# Reading a nanobody interface on an IS200-like transposase domain

The target is a transposase IS200-like domain-containing protein from Candidatus Buchananbacteria, and the binder is a 113-residue nanobody. Every structure and binding outcome here is computed rather than measured.

Target sequence: MSAMLSRLILENQIYFVTTKTFGNRRIFVDDETCGLLVETMRLCKTKYCFKLFGYAILPDHVHLLIEPGNRFDISKIVHRIKGNFAYQYLTAQNHKGSATRAGGGLATNEDHNISAARMKIILNRVADPLWVGEQKRRRIRQNPVWQKSFYDHAIRNEKDFLEKLNYIHKNPLKHNLTDDLDSYPWSSYQNYYLENNSLITINKLLL

Starting nanobody: QVQLVESGGGLVQPGRSLRLSCAASGYTISYYGVAWYRQAPGKQRELVASIYSDGITNYADSVKGRFTISRDNGKNTVYLQMNSLKPEDTAVYYCNVMGSRYWGQGTQVTVSS

Structure prediction before any mutation:
Amino acid sequence: MSAMLSRLILENQIYFVTTKTFGNRRIFVDDETCGLLVETMRLCKTKYCFKLFGYAILPDHVHLLIEPGNRFDISKIVHRIKGNFAYQYLTAQNHKGSATRAGGGLATNEDHNISAARMKIILNRVADPLWVGEQKRRRIRQNPVWQKSFYDHAIRNEKDFLEKLNYIHKNPLKHNLTDDLDSYPWSSYQNYYLENNSLITINKLLL
Amino acid sequence: QVQLVESGGGLVQPGRSLRLSCAASGYTISYYGVAWYRQAPGKQRELVASIYSDGITNYADSVKGRFTISRDNGKNTVYLQMNSLKPEDTAVYYCNVMGSRYWGQGTQVTVSS
Repeated sequence: MSAMLSRLILENQIYFVTTKTFGNRRIFVDDETCGLLVETMRLCKTKYCFKLFGYAILPDHVHLLIEPGNRFDISKIVHRIKGNFAYQYLTAQNHKGSATRAGGGLATNEDHNISAARMKIILNRVADPLWVGEQKRRRIRQNPVWQKSFYDHAIRNEKDFLEKLNYIHKNPLKHNLTDDLDSYPWSSYQNYYLENNSLITINKLLL
Repeated sequence: QVQLVESGGGLVQPGRSLRLSCAASGYTISYYGVAWYRQAPGKQRELVASIYSDGITNYADSVKGRFTISRDNGKNTVYLQMNSLKPEDTAVYYCNVMGSRYWGQGTQVTVSS
């Protein structure tokens, strides 16, 4: 029994992170907004070279289990995820307003083309730190999406890691977002229990 | 919830080709992972092909080498080029943002001699 408890050996520190939306707004209530965040995390995972051990997206907050690599600390990683999501989310909100008028048959190709060209430029530069320029920062300041800070907890041992991972996976049930965790797509429960890695791959500890 | 509109389905003979389109109006699809799924009568919906926002693609084993997913961000459209069609490819085809639980009407593809 006791010999089965392996010492958790980590090259870098793992953090449990909670970040909340500005004003506790419930922005993660539709699948496309959640999907935008997961895709943002997938891109950031490669660009900022971190390991993602778990996540859950709730309507007004997000939980993450992240191990930074050697180049970027936890604060930088979290701010890059939040900043890139916020810019893309605010841009998508503008398109919904235009699409409503365009859906009425009055849309012009120029309006759609300009927006599509702008998105193409953003996607081509999303992983570049220099892309977080003054225009992007100004838009986020005018329309905040996230609270500026985040909560972080340095994982101390295997027990602590497993408690946080379990907390992450049970959170959608606790918040009444589903009565069946198998059916909730916006957490790493999909990766661990259903072996579904189509949205994003995650890292697992070999214990 | 955002919906995507599928088109391009039809009745074709085995060995022929079809190109399916997945278009969004007023919704910038280029930020998202998008996938094509299919559902044959009496079967579960299955993933056919996916394309991520950075252009990485994945395919079900049953369609590798025959189907190609692609994205034209200028037209805000994702395509599924289906070559060498087989009767087993007969299904309603859906496109969707990956992870989304909201489905459109789909487009029927029927491969029959």

Numbering runs sequentially along each chain, without an antibody numbering scheme. The nanobody sits across a helical stretch of the target and its neighbouring loops. CDR1 lies against target Glu32, Leu36 and His95, CDR2 meets Glu39 and Arg42, and CDR3 reaches Asp31, Pro185 and Ser198. Each trial makes substitutions in the baseline, the best design so far.

## Trial 1: Y32F and V34G

Binder Tyr32 rests on target Glu32 and Leu36, while binder Val34 makes no steady contact. What follows from changing both?

Prediction: The modelled interface deteriorates sharply, with no reliable placement of the binder. Glycine may loosen the loop's support, but the two effects cannot be separated.

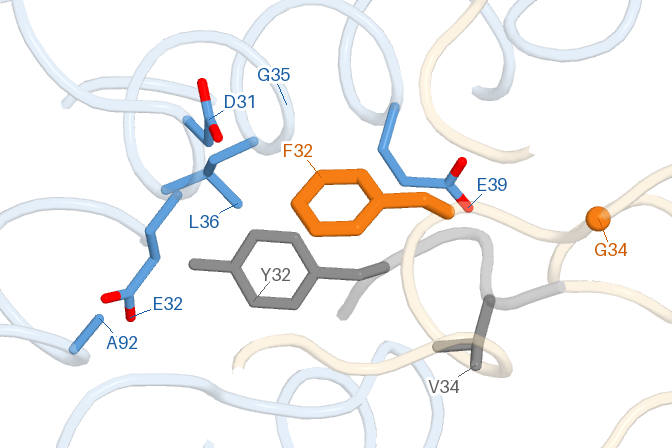
Y32F and V34G near target Glu32 and Leu36, with old side chains gray, new ones orange and target residues blue. Each close-up shows one of several predicted models, with close polar atoms joined by dashes; the description keeps to bonds found in a majority of the models.

## Trial 2: R101I

Binder Arg101 forms a salt bridge and a backbone hydrogen bond with target Asp31, and lies against Pro185. How does isoleucine fare?

Prediction: It is predicted to be very harmful, and no dependable pose emerges. Losing the positive charge beside Asp31 is a plausible cause.

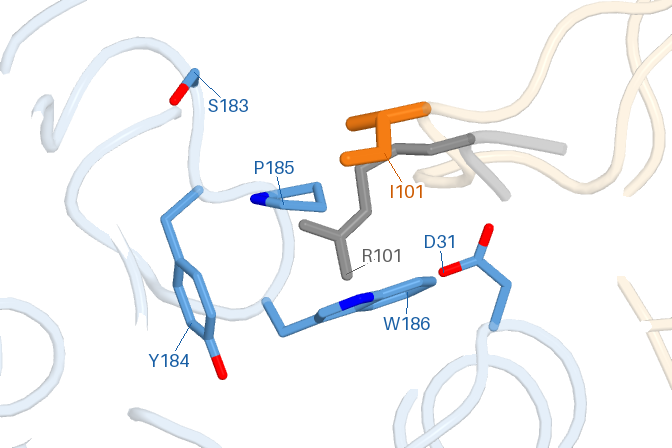
R101I beside target Asp31 and Pro185.

## Trial 3: Y52R and S100R

Binder Tyr52 lies against target Glu39 and Arg42 and hydrogen-bonds to the Ser198 backbone. Binder Ser100 grazes target Asp31 and Trp186. What do two arginines do?

Prediction: The modelled interface deteriorates greatly, leaving the pose uncertain. Repulsion from target Arg42 or crowding in CDR3 could be responsible.

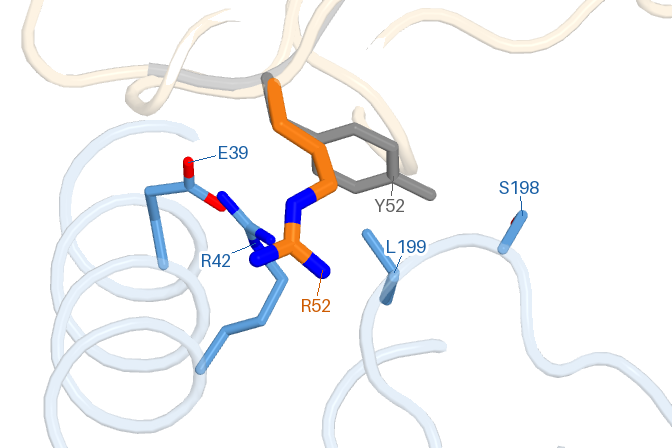
Y52R, overlaid on the baseline pose, near target Glu39, Arg42 and Ser198.

## Trial 4: T28N and G33S

Binder Thr28 touches and hydrogen-bonds to target His95, and binder Gly33 brushes target Glu39. How do these polar substitutions fare?

Prediction: Together they are predicted to be very harmful, giving no credible pose. Either altered hydrogen bonding or a change in loop shape might explain it.

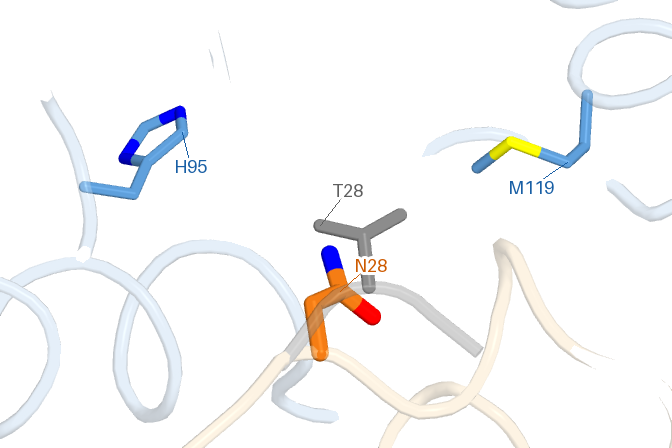
T28N near target His95 and Met119.

## Trial 5: Y52A

Binder Tyr52 spans target Glu39, Arg42 and Ser198. What happens when it shrinks to alanine?

Prediction: The modelled interface deteriorates severely. The binder shifts, Ala52 meets target Tyr193, and binder Ser53 loses its packing and backbone hydrogen bond with target Glu39. Binder Val2 also stops packing against target Glu32. The tyrosine probably holds CDR2 in position.

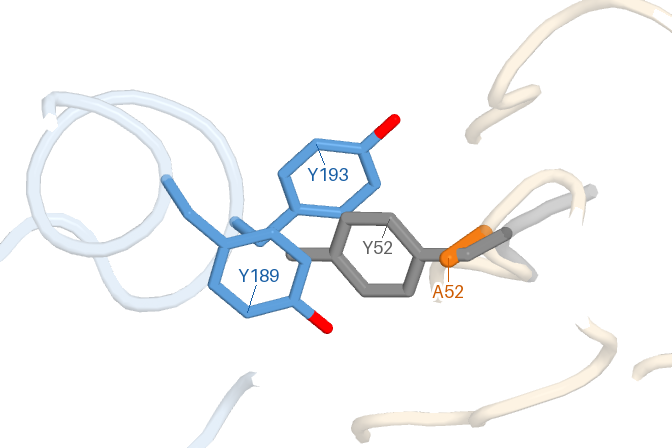
Y52A near target Tyr189 and Tyr193, with the baseline overlaid on the variant's pose.

## Trial 6: D54M

Binder Asp54 forms a salt bridge with target Arg42 and touches Leu43, but sits near the like-charged Glu39. What does methionine change?

Prediction: A large, harmful effect is predicted, with no settled pose. The salt bridge seems to outweigh any relief from repulsion.

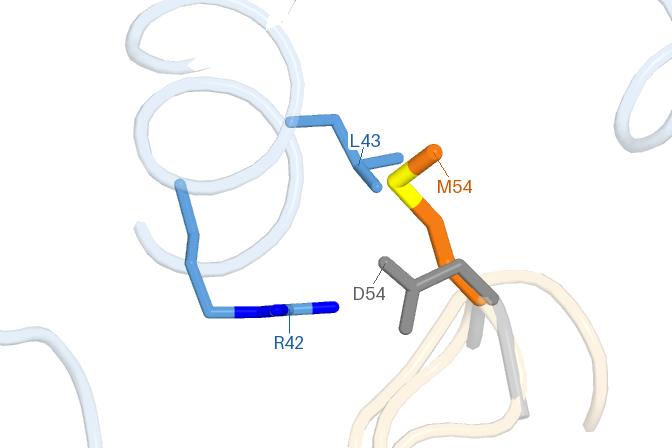
D54M, overlaid on the baseline pose, beside target Arg42 and Leu43.

## Trial 7: Y52F

Binder Tyr52 both packs against the target and hydrogen-bonds to its Ser198 backbone. How does the ring fare without its hydroxyl?

Prediction: The modelled interface deteriorates markedly and the placement becomes unreliable. With the alanine result, this suggests that the hydroxyl matters and ring packing alone is insufficient.

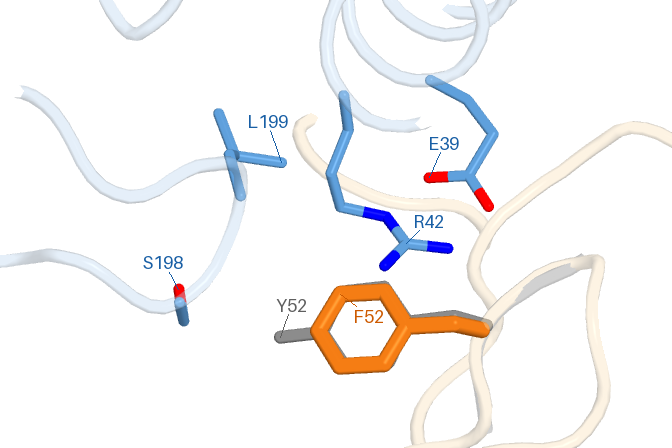
Y52F, overlaid on the baseline pose, near target Glu39, Arg42 and Ser198.

## Trial 8: Y31P and I56V

Binder Tyr31 contacts target Leu36, Gln88, Thr91 and Met119, while binder Ile56 skims target Arg42. What comes of two smaller residues?

Prediction: The modelled interface improves, and both substitutions enter the baseline. Pro31 keeps only the Leu36 contact, and Val56 has no steady partner. The contacts do not explain the gain. Proline may stiffen CDR1, but neither substitution is tested alone.

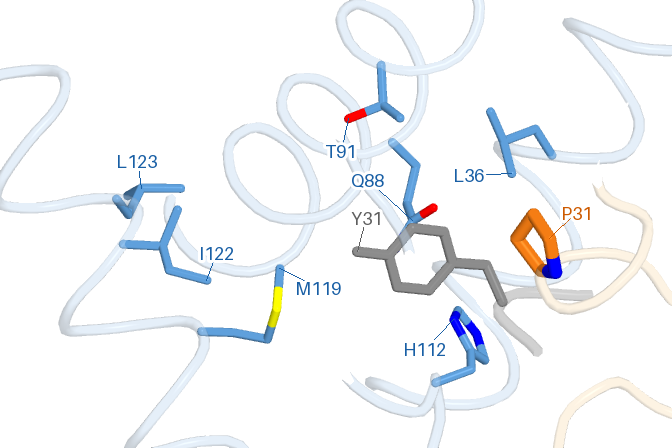
Y31P near target Leu36, Gln88, Thr91 and Met119.

## Trial 9: G33S

Binder Gly33 only brushes target Glu39. What does serine do here on its own?

Prediction: It is predicted to be harmful. Ser33 hydrogen-bonds to the target Ser198 backbone, and the pose shifts. Binder Tyr32 gains target Gly35, and binder Tyr37 bonds to target Asn196 and Ser198. However, binder Val2 loses target Glu32 and binder Pro31 loses target Leu36. Even a small side chain may displace the loop.

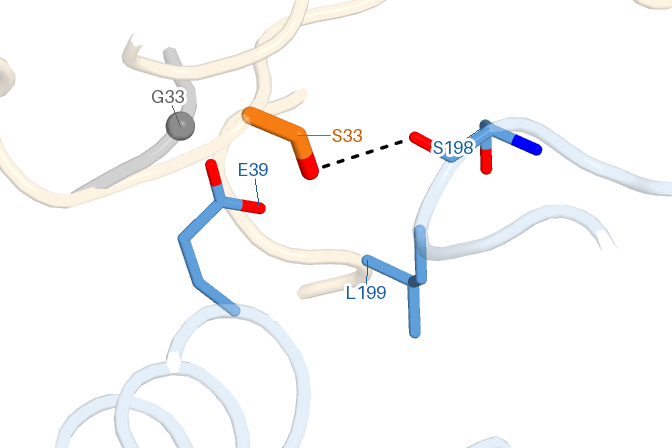
G33S near target Glu39, Ser198 and Leu199.

## Trial 10: M98I

Binder Met98 now lies against target Ser198 and Leu199. How does a branched hydrophobic residue compare?

Prediction: M98I is predicted to be helpful and joins the baseline. Ile98 keeps both partners, although binder Val2 loses its backbone hydrogen bond to target Glu32. The less flexible side chain may fill this spot at a lower entropic cost.

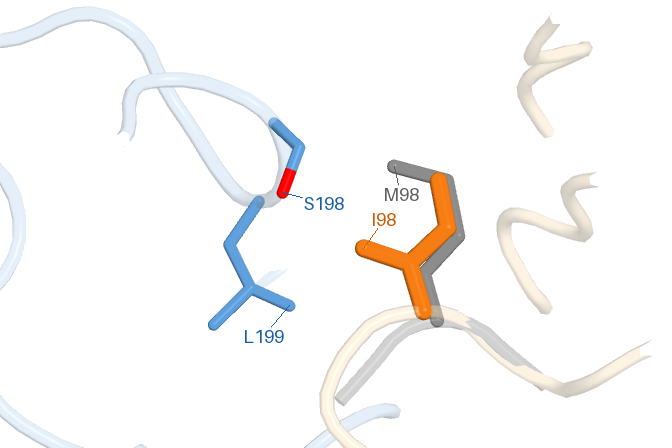
M98I against target Ser198 and Leu199.

## Trial 11: G99A and R101I

Binder Gly99 lightly touches target Asp31, Pro185, Trp186 and Leu199, and binder Arg101 pairs with target Asp31. What if both become hydrophobic?

Prediction: The modelled interface deteriorates steeply, with no trustworthy pose. R101I alone does the same in trial 2, so alanine's effect remains unknown.

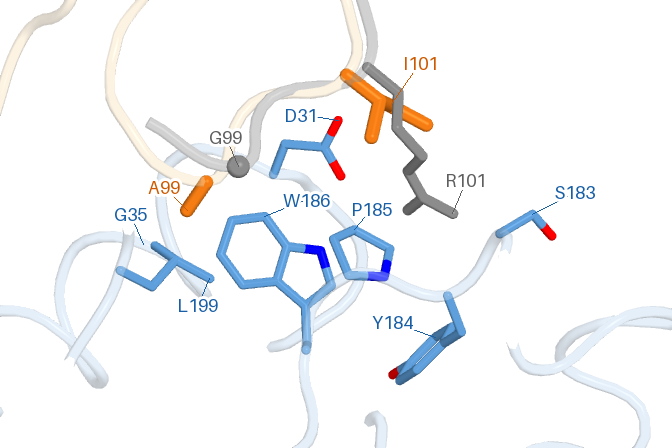
R101I and G99A, overlaid on the baseline pose, near target Asp31, Pro185 and Trp186.

## Trial 12: D54N

Binder Asp54 sits by target Arg42, Glu39 and Leu43. How does a neutral residue of similar shape behave?

Prediction: Asparagine is predicted to be very harmful. The binder adopts a different pose, where Asn54 just reaches target Leu173. As with methionine, the missing negative charge is the likely cause.

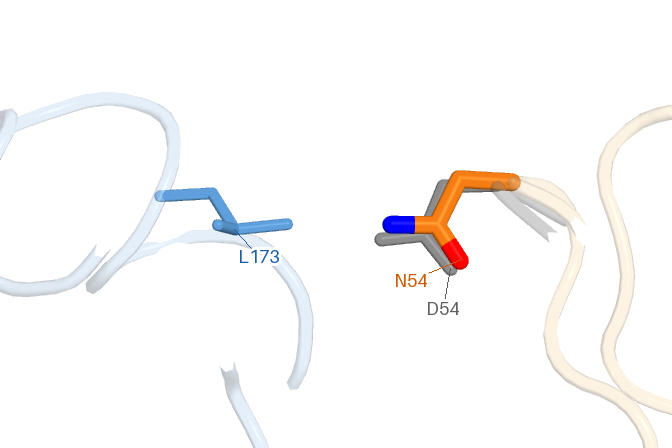
D54N near target Leu173, with the baseline overlaid on the variant's pose.

## Trial 13: R101E

Binder Arg101 engages target Asp31 and Pro185. What does reversing its charge do?

Prediction: The modelled interface deteriorates drastically, and no convincing pose remains. Glutamate removes the salt bridge and probably repels Asp31.

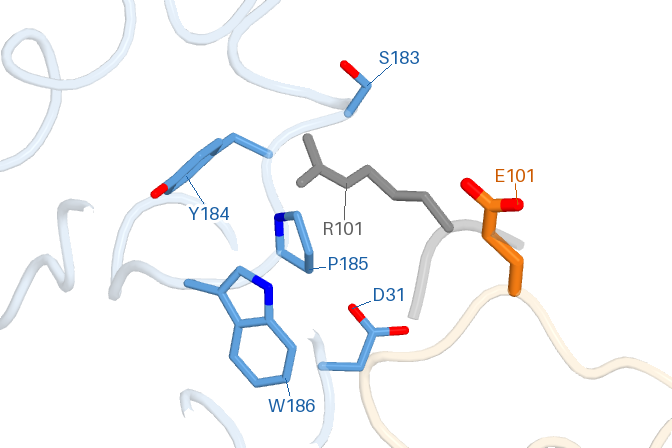
R101E beside target Asp31 and Pro185.

## Trial 14: S100T

Binder Ser100 makes glancing contact with target Asp31 and Trp186. What does an extra methyl group do?

Prediction: It is predicted to be very harmful. Thr100 presses against target Asp31 and the pose shifts. Binder Tyr102 gains packing and a hydrogen bond with target Glu32, but binder Val2 loses that partner and binder Arg101 leaves target Pro185. Branching may crowd this turn.

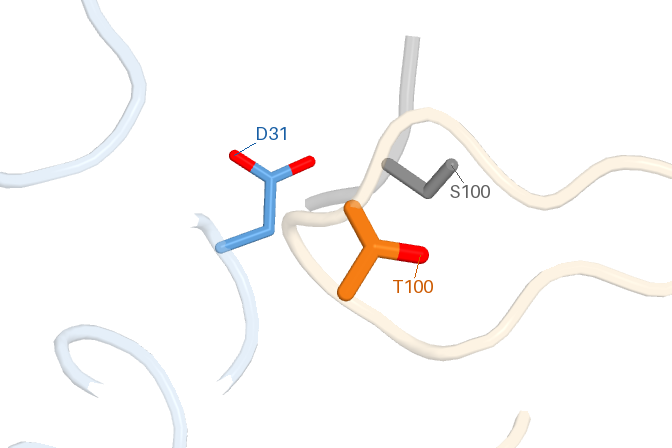
S100T beside target Asp31, with the baseline overlaid on the variant's pose.

## Trial 15: R101I

Binder Arg101 still bonds to target Asp31 and touches Pro185. How does isoleucine alone fare in the current baseline?

Prediction: Again the modelled interface deteriorates sharply. Ile101 only grazes Asp31, and a new hydrogen bond from binder Ser100 to that aspartate apparently cannot replace the arginine.

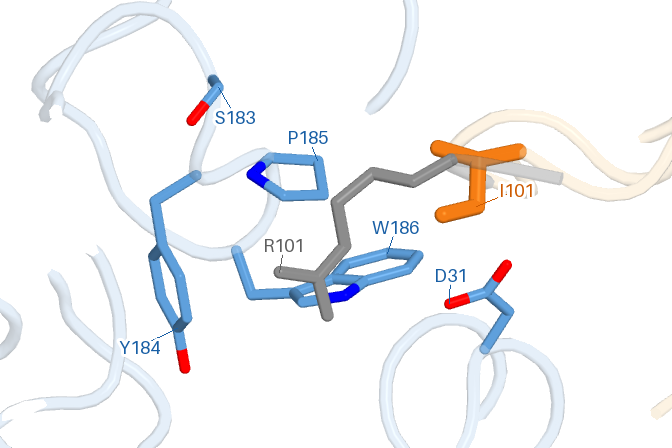
R101I near target Asp31, Pro185 and Trp186.

## Trial 16: G99L and S100N

Binder Gly99 and Ser100 both skim target Asp31 and Trp186, with the glycine also near Pro185 and Leu199. What follows from enlarging both?

Prediction: The pair is predicted to be very harmful, leaving the placement unresolved. Space is probably tight, though either substitution could be responsible.

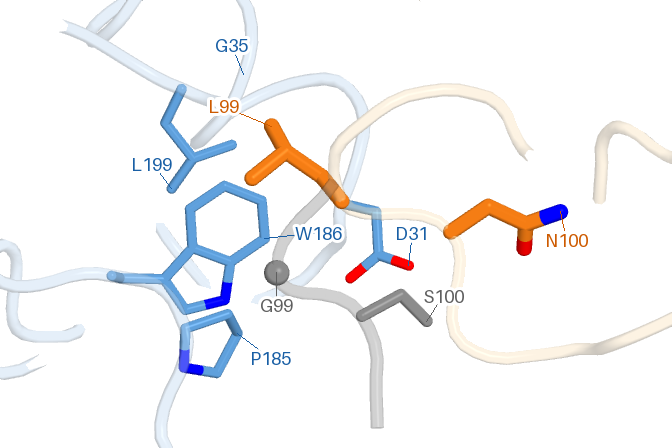
G99L and S100N near target Asp31, Pro185, Trp186 and Leu199.

## Trial 17: Y32L

Binder Tyr32 rests on target Glu32 and Leu36. How does leucine compare?

Prediction: The modelled interface improves, and Y32L is carried forward. Leu32 keeps both partners and adds target Gly35, while binder Ser100 gains packing and a hydrogen bond with target Asp31. Leucine may nestle closer where glycine leaves a hollow in the helix.

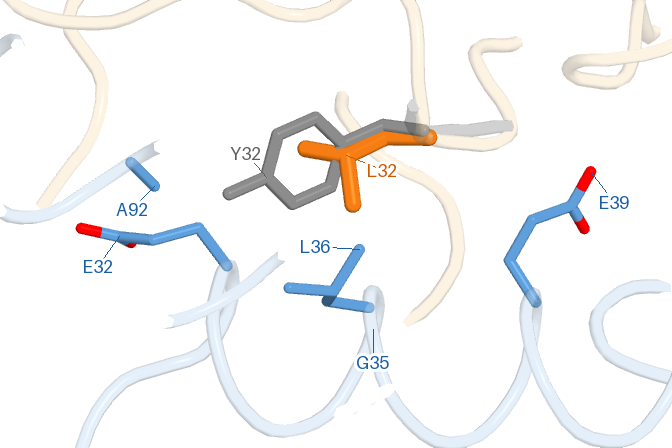
Y32L against target Glu32, Gly35 and Leu36.

## Trial 18: V56Q

Binder Val56 now brushes target Arg42. What does a longer, polar side chain do?

Prediction: V56Q is predicted to be harmless but no real gain, so the baseline keeps valine. Gln56 hydrogen-bonds to Arg42, perhaps only replacing bonds to water at the interface edge.

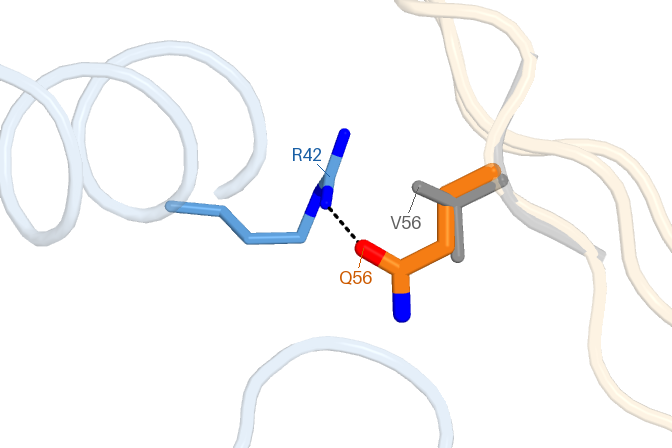
V56Q beside target Arg42.

## The resulting design

The best design carries Y31P, Y32L, I56V and M98I. Its modelled interface is confidently placed and improves greatly on the start.

Final nanobody: QVQLVESGGGLVQPGRSLRLSCAASGYTISPLGVAWYRQAPGKQRELVASIYSDGVTNYADSVKGRFTISRDNGKNTVYLQMNSLKPEDTAVYYCNVIGSRYWGQGTQVTVSS

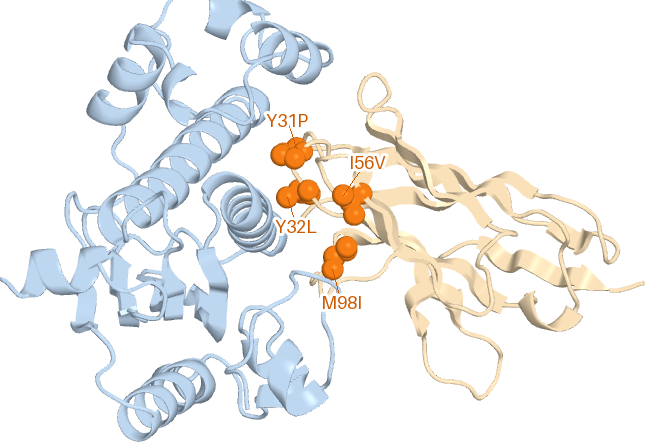
The final complex, with the target pale blue, the binder pale orange and side chains that differ from the start as orange spheres.

## What this target wants

The predictions favor a CDR2 with Tyr52 bonding to the target Ser198 backbone, Ser53 bonding to target Glu39, and negatively charged Asp54 facing target Arg42. They also favor binder Arg101, although in the final model it lies against target Pro185 and binder Ser100 supplies the hydrogen bond to target Asp31.

Compact hydrophobic residues suit the remaining sites: binder Leu32 on target Gly35 and Leu36, and binder Ile98 on target Ser198 and Leu199. Binder Pro31 also touches target Leu36, but its predicted benefit is seen only together with Val56.

The models argue against removing the Tyr52 hydroxyl, losing the charge at binder position 54 or 101, and enlarging binder Gly33 or Ser100. Extra contacts alone are a poor guide, especially when they come with a shift in pose.